# Predicted effects of point mutations in a minibinder against an SRPBCC family protein

## Target and site

The target is an SRPBCC family protein from Gammaproteobacteria; the sequence used may be a single domain of it. Proteins of this superfamily typically fold a curved β-sheet around a long helix, enclosing a hydrophobic cavity.

Target sequence: MSDYFECTPVGLDFLEQTKNVFKAEEIVKASPEQIFEVFEDAHAWTVWAMPIQKVEWTSPRPFGVGTTRTVSMMGGMDGYEEFIAWEPGKRMAFTFLGCSKDSTDKFLEDYRVTDLGDGSCRVEWHMAMETRGASRHMMFLTRPLMRLANRSMFKKFRKYTEAYAARTSQPEP

The site combines a helical surface, running from M138 to M153, with strand residues such as M77, F107, M127 and M129, and loops around M50, M74 and S103. It is rich in methionine and leucine, but S103, T104, T131, S135 and T142 add polar groups among them.

The binder is a 67-residue helical minibinder. Helices 2, 3 and 4 face the target, and helix 4 leads into the C-terminal residue L67.

Starting design: SRRARRRARRRRRARHGTAQDQLLSRIEEFLDDDPEADAVFRGFVKRFGVSEEAALEFPAPFLQYVL

Predicted starting complex, target first:
């Protein structure tokens, strides 16, 4: 059983309230619908998002604002997430309600999808956080590594999603 | 070489199997695969004058959300 430590509730305006915002962007050869199919697929997260070992949706379909899930991460950290934005094919965002470690104070991810009209989409990912304890004072030193890590991981998202899109654009046998 | 030393540390960590060891090994893999990230990390190591292994523990609490 994992411990549970409540996180401080945040809204989308948290992206403007912290310096700890990490951005990545990819042009993905997939439709907005295919991109959201990837977001809704628990298994997909474990393939493209390197720290994620398991995703378990804890709310029934259809997904929307208020949907919850548990994300199990490498290192024994579980995030208990709630969606605060859900616009199919356009945007989804979630925060941590709680975490199995007491080191996380605030955590939010925001994903935006813009249909470019040429068979591709621009997908923008913003991750924001504040930590507790002494580590919160050292974040400024680690920000450059965090930015590079987020960008590296989001290239995996693009590659995974494009492969998914290519498979699902073919007739089934 | 840095790659060889990192591989040796990862082999050592694999014998221990702790969650922290796994995270540190993942970070070293990232550094091996991303020269820009490695350069940033090495600048940090030089600035603070610590061993590379000790320096890895500094960003680990933050990189665990991404790596």
């Amino acid at each position: 059983m994992s411990d549970y430590f409540e996180c401080t509730p945040v809204g989308l305006d948290f992206l403007e309230q912290t310096k700890n915002v990490f951005k990545a962007e990819e042009i993905v050869k997939a439709s907005p619908e295919q991109i959201f199919e990837v977001f809704e697929d628990a298994h997909a997260w474990t393939v493209w998002a390197m720290p994620i070992q398991k995703v378990e949706w804890t709310s029934p379909r259809p997904f929307g604002v208020g949907t919850t899930r548990t994300v199990s991460m490498m290192g024994g950290m579980d995030g208990y997430e709630e969606f605060i934005a859900w616009e199919p094919g356009k945007r989804m965002a979630f925060t941590f309600l709680g975490c199995s470690k007491d080191s996380t104070d605030k955590f939010l991810e925001d994903y935006r999808v813009t249909d470019l009209g040429d068979g591709s989409c621009r997908v923008e990912w913003h991750m924001a956080m504040e930590t507790r304890g002494a580590s919160r004072h050292m974040m400024f030193l680690t920000r450059p590594l965090m930015r590079l890590a987020n960008r590296s991981m989001f290239k995996k998202f693009r590659k995974y999603t494009e492969a998914y899109a290519a498979r699902t654009s073919q007739p089934e046998p | 070489s840095r790659r060889a030393r990192r591989r040796a540390r990862r082999r050592r960590r694999a014998r221990h199997g702790t969650a922290q060891d796994q995270l540190l090994s993942r970070i070293e893999e990232f550094l091996d695969d991303d020269p820009e990230a490695d350069a940033v990390f090495r600048g940090f190591v030089k600035r603070f004058g610590v061993s590379e292994e000790a320096a890895l523990e500094f960003p680990a609490p933050f990189l665990q959300y991404v790596l």

Structures and binding effects alike are computed: they are plausible estimates from a structure prediction model, and nothing here has been measured. Each mutant carries one mutation relative to the parent, the best design so far, and becomes the new parent only if its predicted affinity is higher.

## F62→D

The F62→D mutation in helix 4 is expected to enhance affinity, so the mutant becomes the parent. In the starting design, binder F62 packs against target T131, S135, M138, M139, T142 and M146. D62 touches fewer residues, keeping M139, T142 and M146, but forms H-bonds to S135 and T142. A likely reason is that the polar acid satisfies hydroxyl groups that a phenyl ring cannot. Small shifts elsewhere, including new contacts from Y65 to T131 and from L67 to M50, may also contribute.

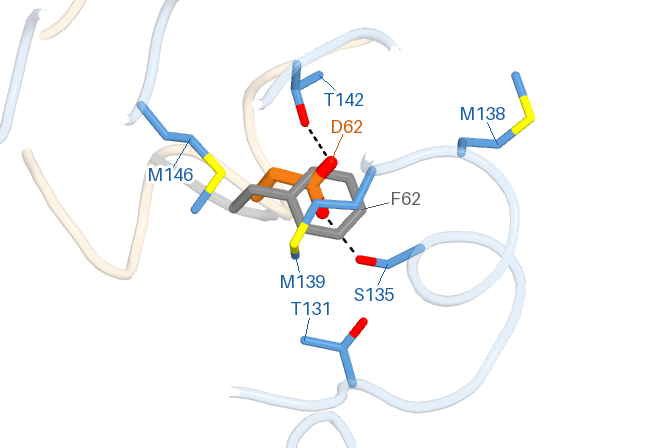
Close-up of F62→D with target residues T131, S135, M138, M139, T142 and M146; the old side chain is gray, the new one orange and the target's residues blue. Only one of the repeated predictions is pictured each time, with dashes for its possible hydrogen bonds; the discussion ignores those that don't recur across predictions.

## R11→A

Replacing R11 in helix 1 with alanine is expected to leave affinity essentially unchanged, and the parent stays. Neither the arginine nor the alanine makes a steady contact with the target. The simplest inference is that this position lies outside the interface, so losing a long, charged side chain costs nothing there.

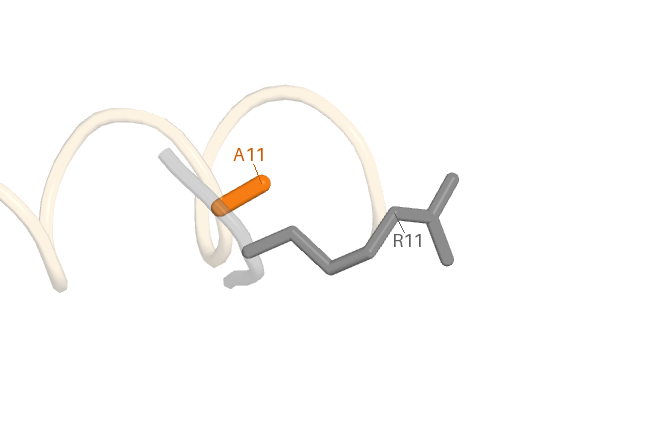
Close-up of R11→A, where no target residue is close enough to be drawn.

## Y65→A

The Y65→A mutation in helix 4 is expected to reduce affinity strongly. In the parent, Y65 packs on target M77, F107, M129 and T131, while its side chain forms H-bonds to S103, including the backbone, and to T104. The mutant has no reliable predicted pose, so its contacts cannot be read. Alanine has neither an aromatic ring nor a hydroxyl, which probably removes both kinds of interaction at once.

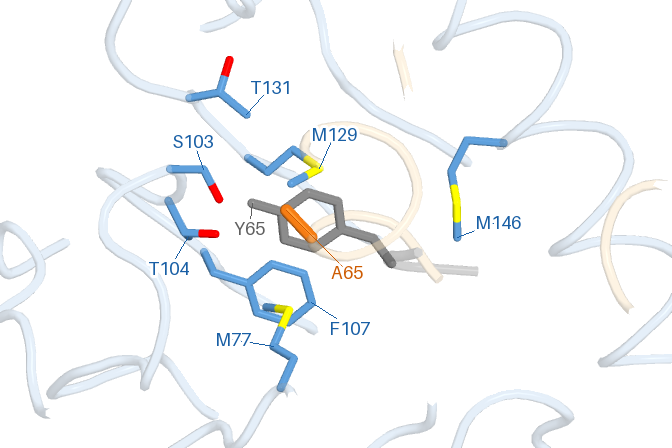
Close-up of Y65→A with target residues M77, S103, T104, F107, M129, T131 and M146.

## V66→Y

The next mutant, V66→Y, is also expected to have much reduced affinity. V66 sits near the end of helix 4 and packs on target M127 and A149. With tyrosine, the model does not settle on a trustworthy placement. The larger aromatic side chain may simply need more room than valine does.

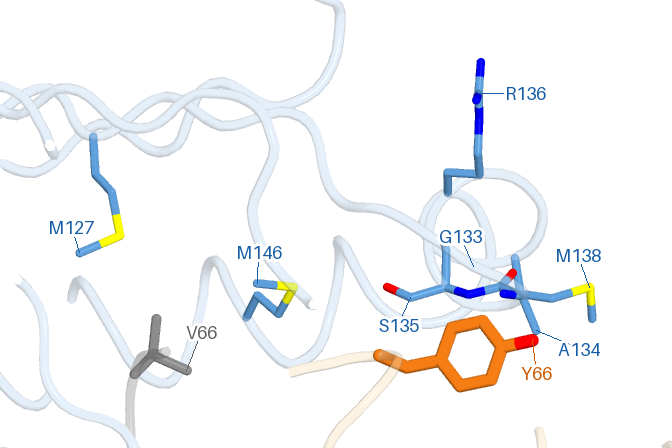
Close-up of V66→Y, laid onto the earlier design's pose, with target residues M127, G133, A134, S135, R136, M138 and M146.

## D34→L

A large reduction in affinity is expected for D34→L, in the loop between helices 2 and 3. D34 makes only marginal contact with target L148 and S152, and the leucine mutant lacks a dependable pose. The lost contacts are too slight to account for the size of the effect. Exchanging a charged loop residue for a greasy one could disturb the binder itself, but the contacts do not show this.

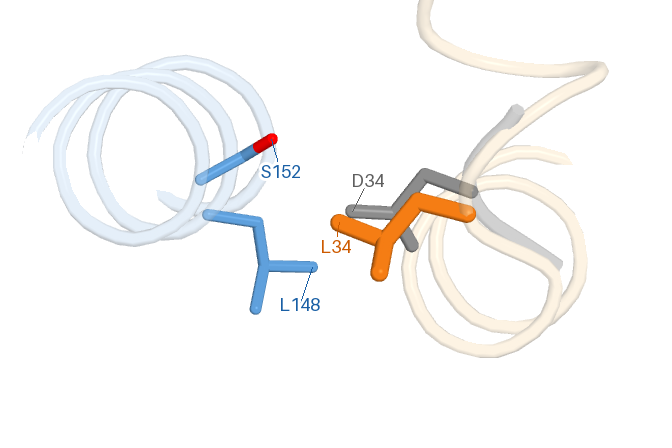
Close-up of D34→L with target residues L148 and S152.

## A19→R

For A19→R, in helix 2, affinity is expected to stay about level, and the parent is retained. A19 packs on target G75; R19 keeps that contact and adds G76. The extra reach brings no predicted gain, perhaps because glycines offer an arginine no side chain to engage.

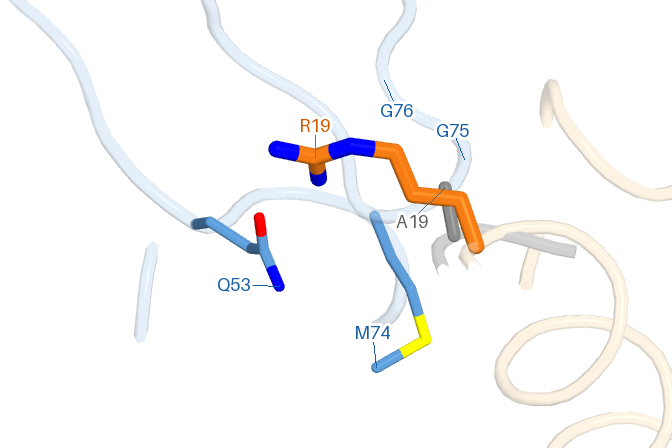
Close-up of A19→R with target residues Q53, M74, G75 and G76.

## V66→M

V66→M is expected to reduce affinity severely. The parent's valine contacts target M127 and A149, whereas the methionine mutant yields no pose that can be relied on. Methionine is also hydrophobic, so polarity is not the obvious problem; its longer side chain is a more likely one.

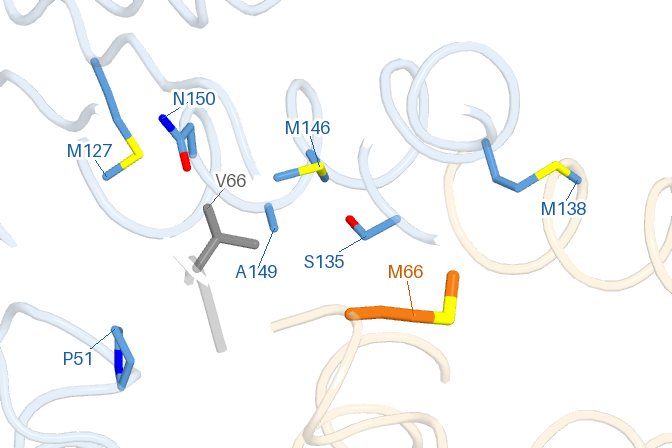
Close-up of V66→M, laid onto the earlier design's pose, with target residues P51, M127, S135, M138, M146, A149 and N150.

## Y65→F

The Y65→F mutation is expected to reduce affinity by a wide margin. This mutant isolates the hydroxyl, since phenylalanine keeps the ring. F65 still packs on target M77, F107 and M129, and even adds M73, F96 and M127, but the H-bonds to S103 and T104 disappear. Greater hydrophobic contact therefore does not appear to compensate for the lost polar group. Losses nearby, including the D62 H-bond to S135 and the L67 contact with M50, may add to the effect.

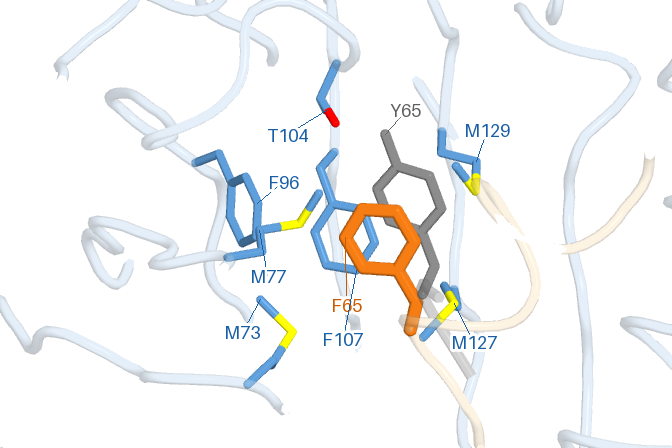
Close-up of Y65→F with target residues M73, M77, F96, T104, F107, M127 and M129.

## V66→E

Glutamate at position 66 is expected to cost a great deal of affinity. V66 rests against target M127 and A149, and the V66→E mutant has no well-defined predicted pose. A negative charge is a poor match for these nonpolar neighbors, which probably accounts for much of the penalty.

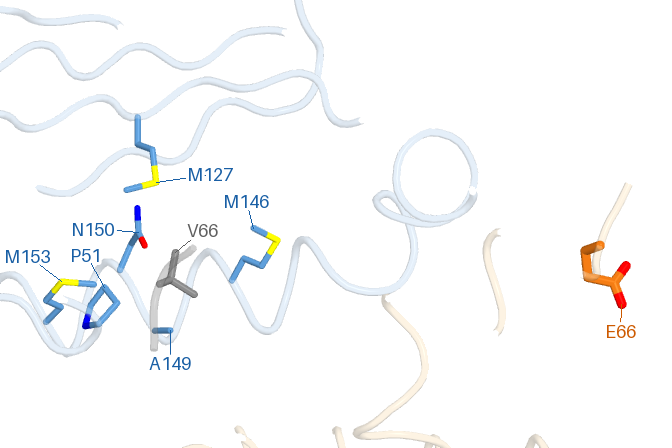
Close-up of V66→E, laid onto the earlier design's pose, with target residues P51, M127, M146, A149, N150 and M153.

## V66→W

V66→W, too, is expected to reduce affinity drastically. The valine contacts with target M127 and A149 are replaced by an arrangement the model cannot place with confidence. Tryptophan is nonpolar but far bulkier than valine, so size is again the plausible difficulty.

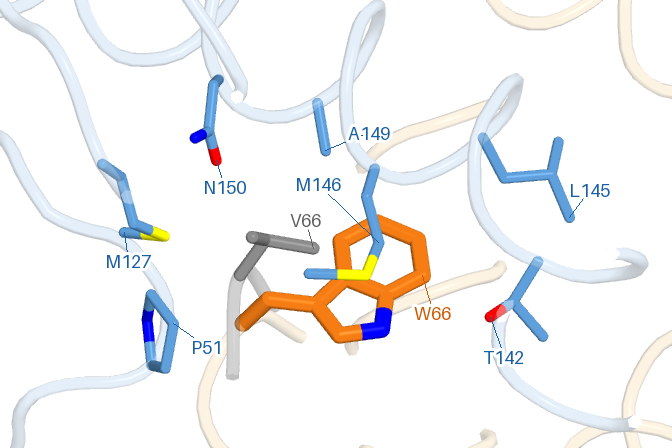
Close-up of V66→W with target residues P51, M127, T142, L145, M146, A149 and N150.

## V66→A

Trimming the side chain instead, V66→A, is likewise expected to reduce affinity greatly. Here the contacts can be read: A66 packs on target M146 but no longer on M127 or A149. The H-bond from D62 to S135 and the packing of Y65 on T131 are also lost. Alanine is probably too small to fill the space that valine occupies.

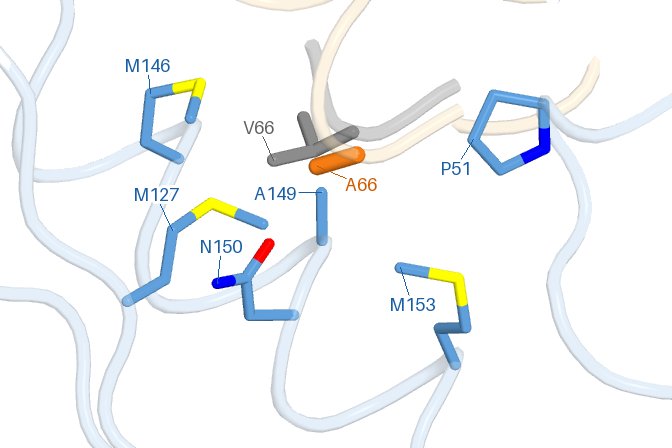
Close-up of V66→A with target residues P51, M127, M146, A149, N150 and M153.

## R26→M

In helix 2, R26→M is expected to reduce affinity sharply. The R26 side chain forms an H-bond to the backbone of target M50 and packs on M74. Methionine could still offer hydrophobic contact but cannot form that H-bond, a likely source of the loss. The mutant's own pose is too uncertain to show what replaces it.

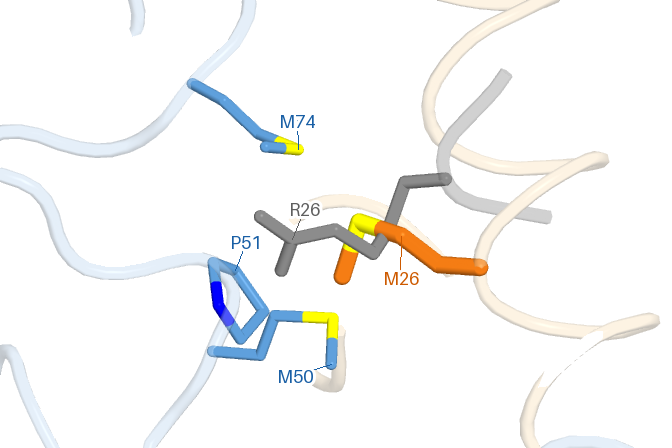
Close-up of R26→M with target residues M50, P51 and M74.

## L67→Y

Changing the C-terminal residue, L67→Y, is expected to reduce affinity substantially. L67 packs on target M50 and A149, and the model finds no convincing pose for the tyrosine mutant. Tyrosine is larger and more polar than leucine, and either property could be at fault.

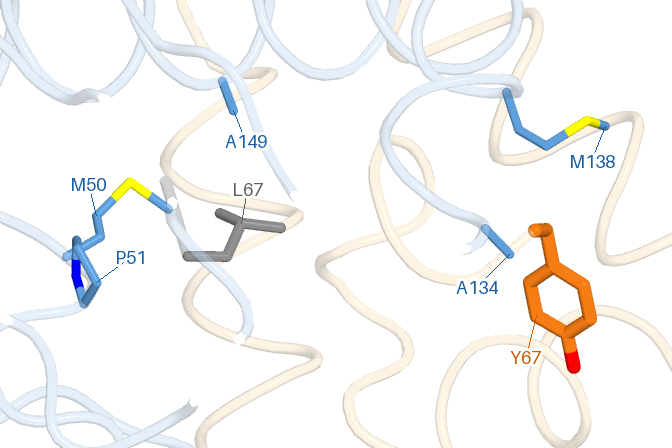
Close-up of L67→Y, laid onto the earlier design's pose, with target residues M50, P51, A134, M138 and A149.

## L63→P

L63→P in helix 4 is expected to lower affinity heavily. L63 packs on target L145 and M146, and the proline mutant has no secure predicted placement. Proline tends to disrupt helices, so the damage may extend beyond the loss of leucine's own contacts.

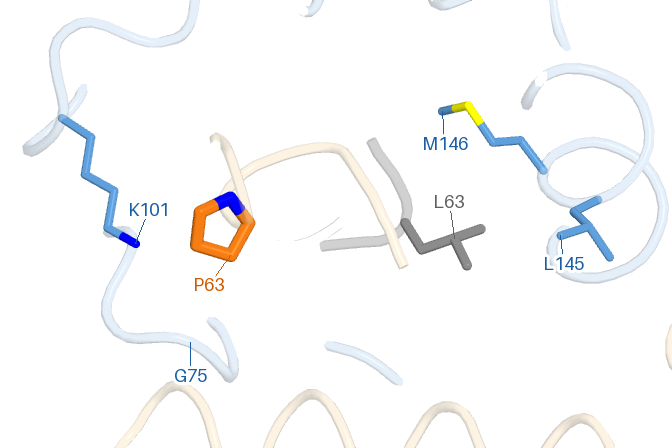
Close-up of L63→P, laid onto the earlier design's pose, with target residues G75, K101, L145 and M146.

## F58→P

The F58→P mutant is expected to lose much of its affinity. In the parent, F58 near the start of helix 4 packs on target M138, L141 and T142. Proline has no aromatic ring to cover this surface, which is probably part of the cost, although the mutant's pose is too poorly defined to confirm it.

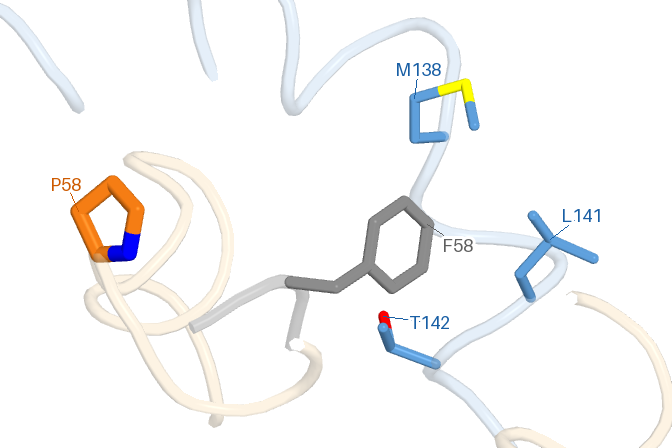
Close-up of F58→P, laid onto the earlier design's pose, with target residues M138, L141 and T142.

## Y65→W

Y65→W is expected to reduce affinity very considerably. Tryptophan is aromatic like tyrosine but larger, and it lacks the hydroxyl associated with the H-bonds to target S103 and T104. Either difference could matter; with no firm pose for the mutant, the two cannot be separated.

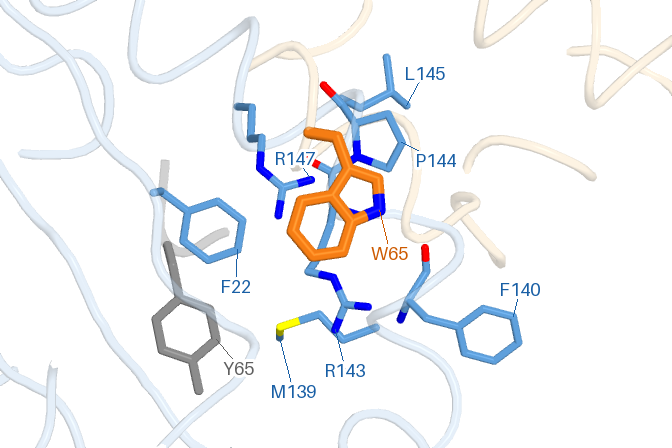
Close-up of Y65→W, laid onto the earlier design's pose, with target residues F22, M139, F140, R143, P144, L145 and R147.

## A19→S

With A19→S, affinity is expected to remain roughly the same, and the parent does not change. S19 packs on target G75 just as A19 does. The added hydroxyl is small and gains no H-bond to the target, consistent with the neutral result.

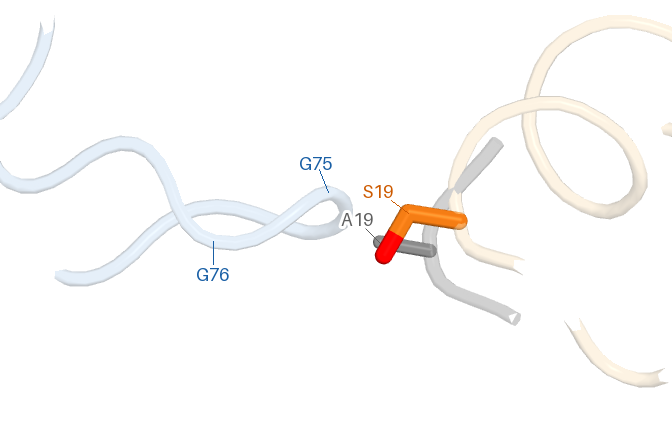
Close-up of A19→S with target residues G75 and G76.

## P59→F

The P59→F mutation in helix 4 is expected to enhance affinity, and the mutant replaces the parent, now carrying both F62→D and P59→F. P59 packs only on target T142, whereas F59 covers both T142 and L145. The larger aromatic surface is a reasonable explanation. Nearby, L31 and F41 gain contact with L145 and F30 with S152, while V40 loses L145 and D62 loses its H-bond to S135.

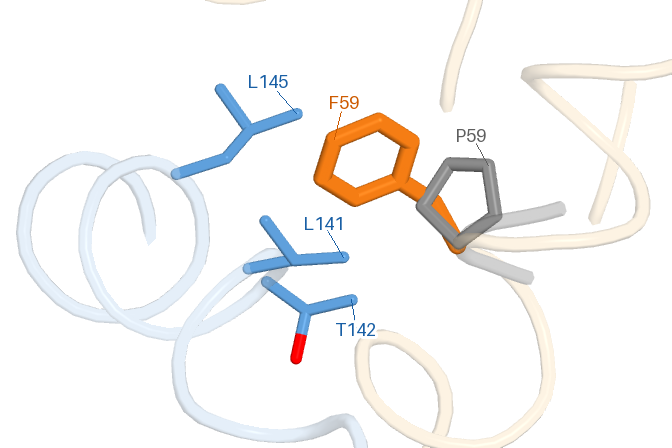
Close-up of P59→F with target residues L141, T142 and L145.

## E36→I

E36→I in helix 3, tested in the updated parent, is expected to reduce affinity strongly. E36 packs on target L148, yet I36 makes no steady contact with the target. Contacts from F30 to L148, L31 to L145 and F48 to L141 vanish as well. The loss seems to reflect a shifted interface, but the contacts do not reveal why isoleucine causes it.

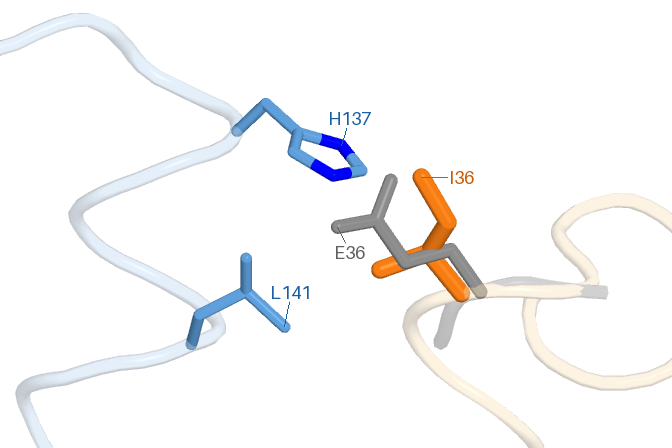
Close-up of E36→I, with the old binder laid onto the new pose, showing target residues H137 and L141.

## Final design

The best design is the parent carrying F62→D and P59→F, with a predicted affinity far above that of the starting design.

Final sequence: SRRARRRARRRRRARHGTAQDQLLSRIEEFLDDDPEADAVFRGFVKRFGVSEEAALEFFAPDLQYVL

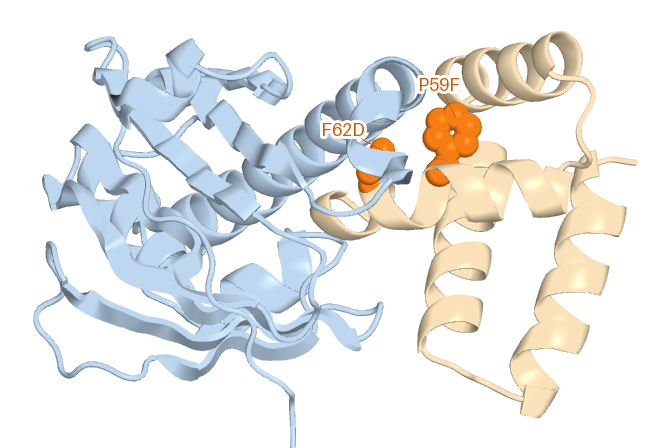
The whole final complex, with the target in pale blue, the binder in pale orange and the side chains that differ from the start as orange spheres.

## What this target wants from a binder

The predictions favor a mostly hydrophobic helix 4 with a few well-placed polar groups. Position 65 needs tyrosine: phenylalanine, tryptophan and alanine all fare much worse, and the phenylalanine result points to the hydroxyl facing target S103 and T104. Position 66 favors valine over smaller, longer, bulkier or charged replacements. At position 62, aspartate is preferred to phenylalanine; its H-bond to T142 persists in the final design, while the one to S135 does not.

An aromatic side chain at 59 suits T142 and L145 better than proline does. The existing F58, L63 and L67 also appear important, though each rests on a single substitution, and the proline tests at 58 and 63 may reflect helix disruption as much as lost contact. In helix 2, R26 is best kept for its H-bond to the backbone of M50.

D34 and E36 are worth preserving too, although their contacts explain little of their predicted importance. Positions 11 and 19 tolerate the changes tried, so they offer freedom but little evident gain. The main things to avoid are adding hydrophobic bulk by default, removing polar groups that have partners on the target, and placing proline within helix 4 where it would replace a contacting side chain.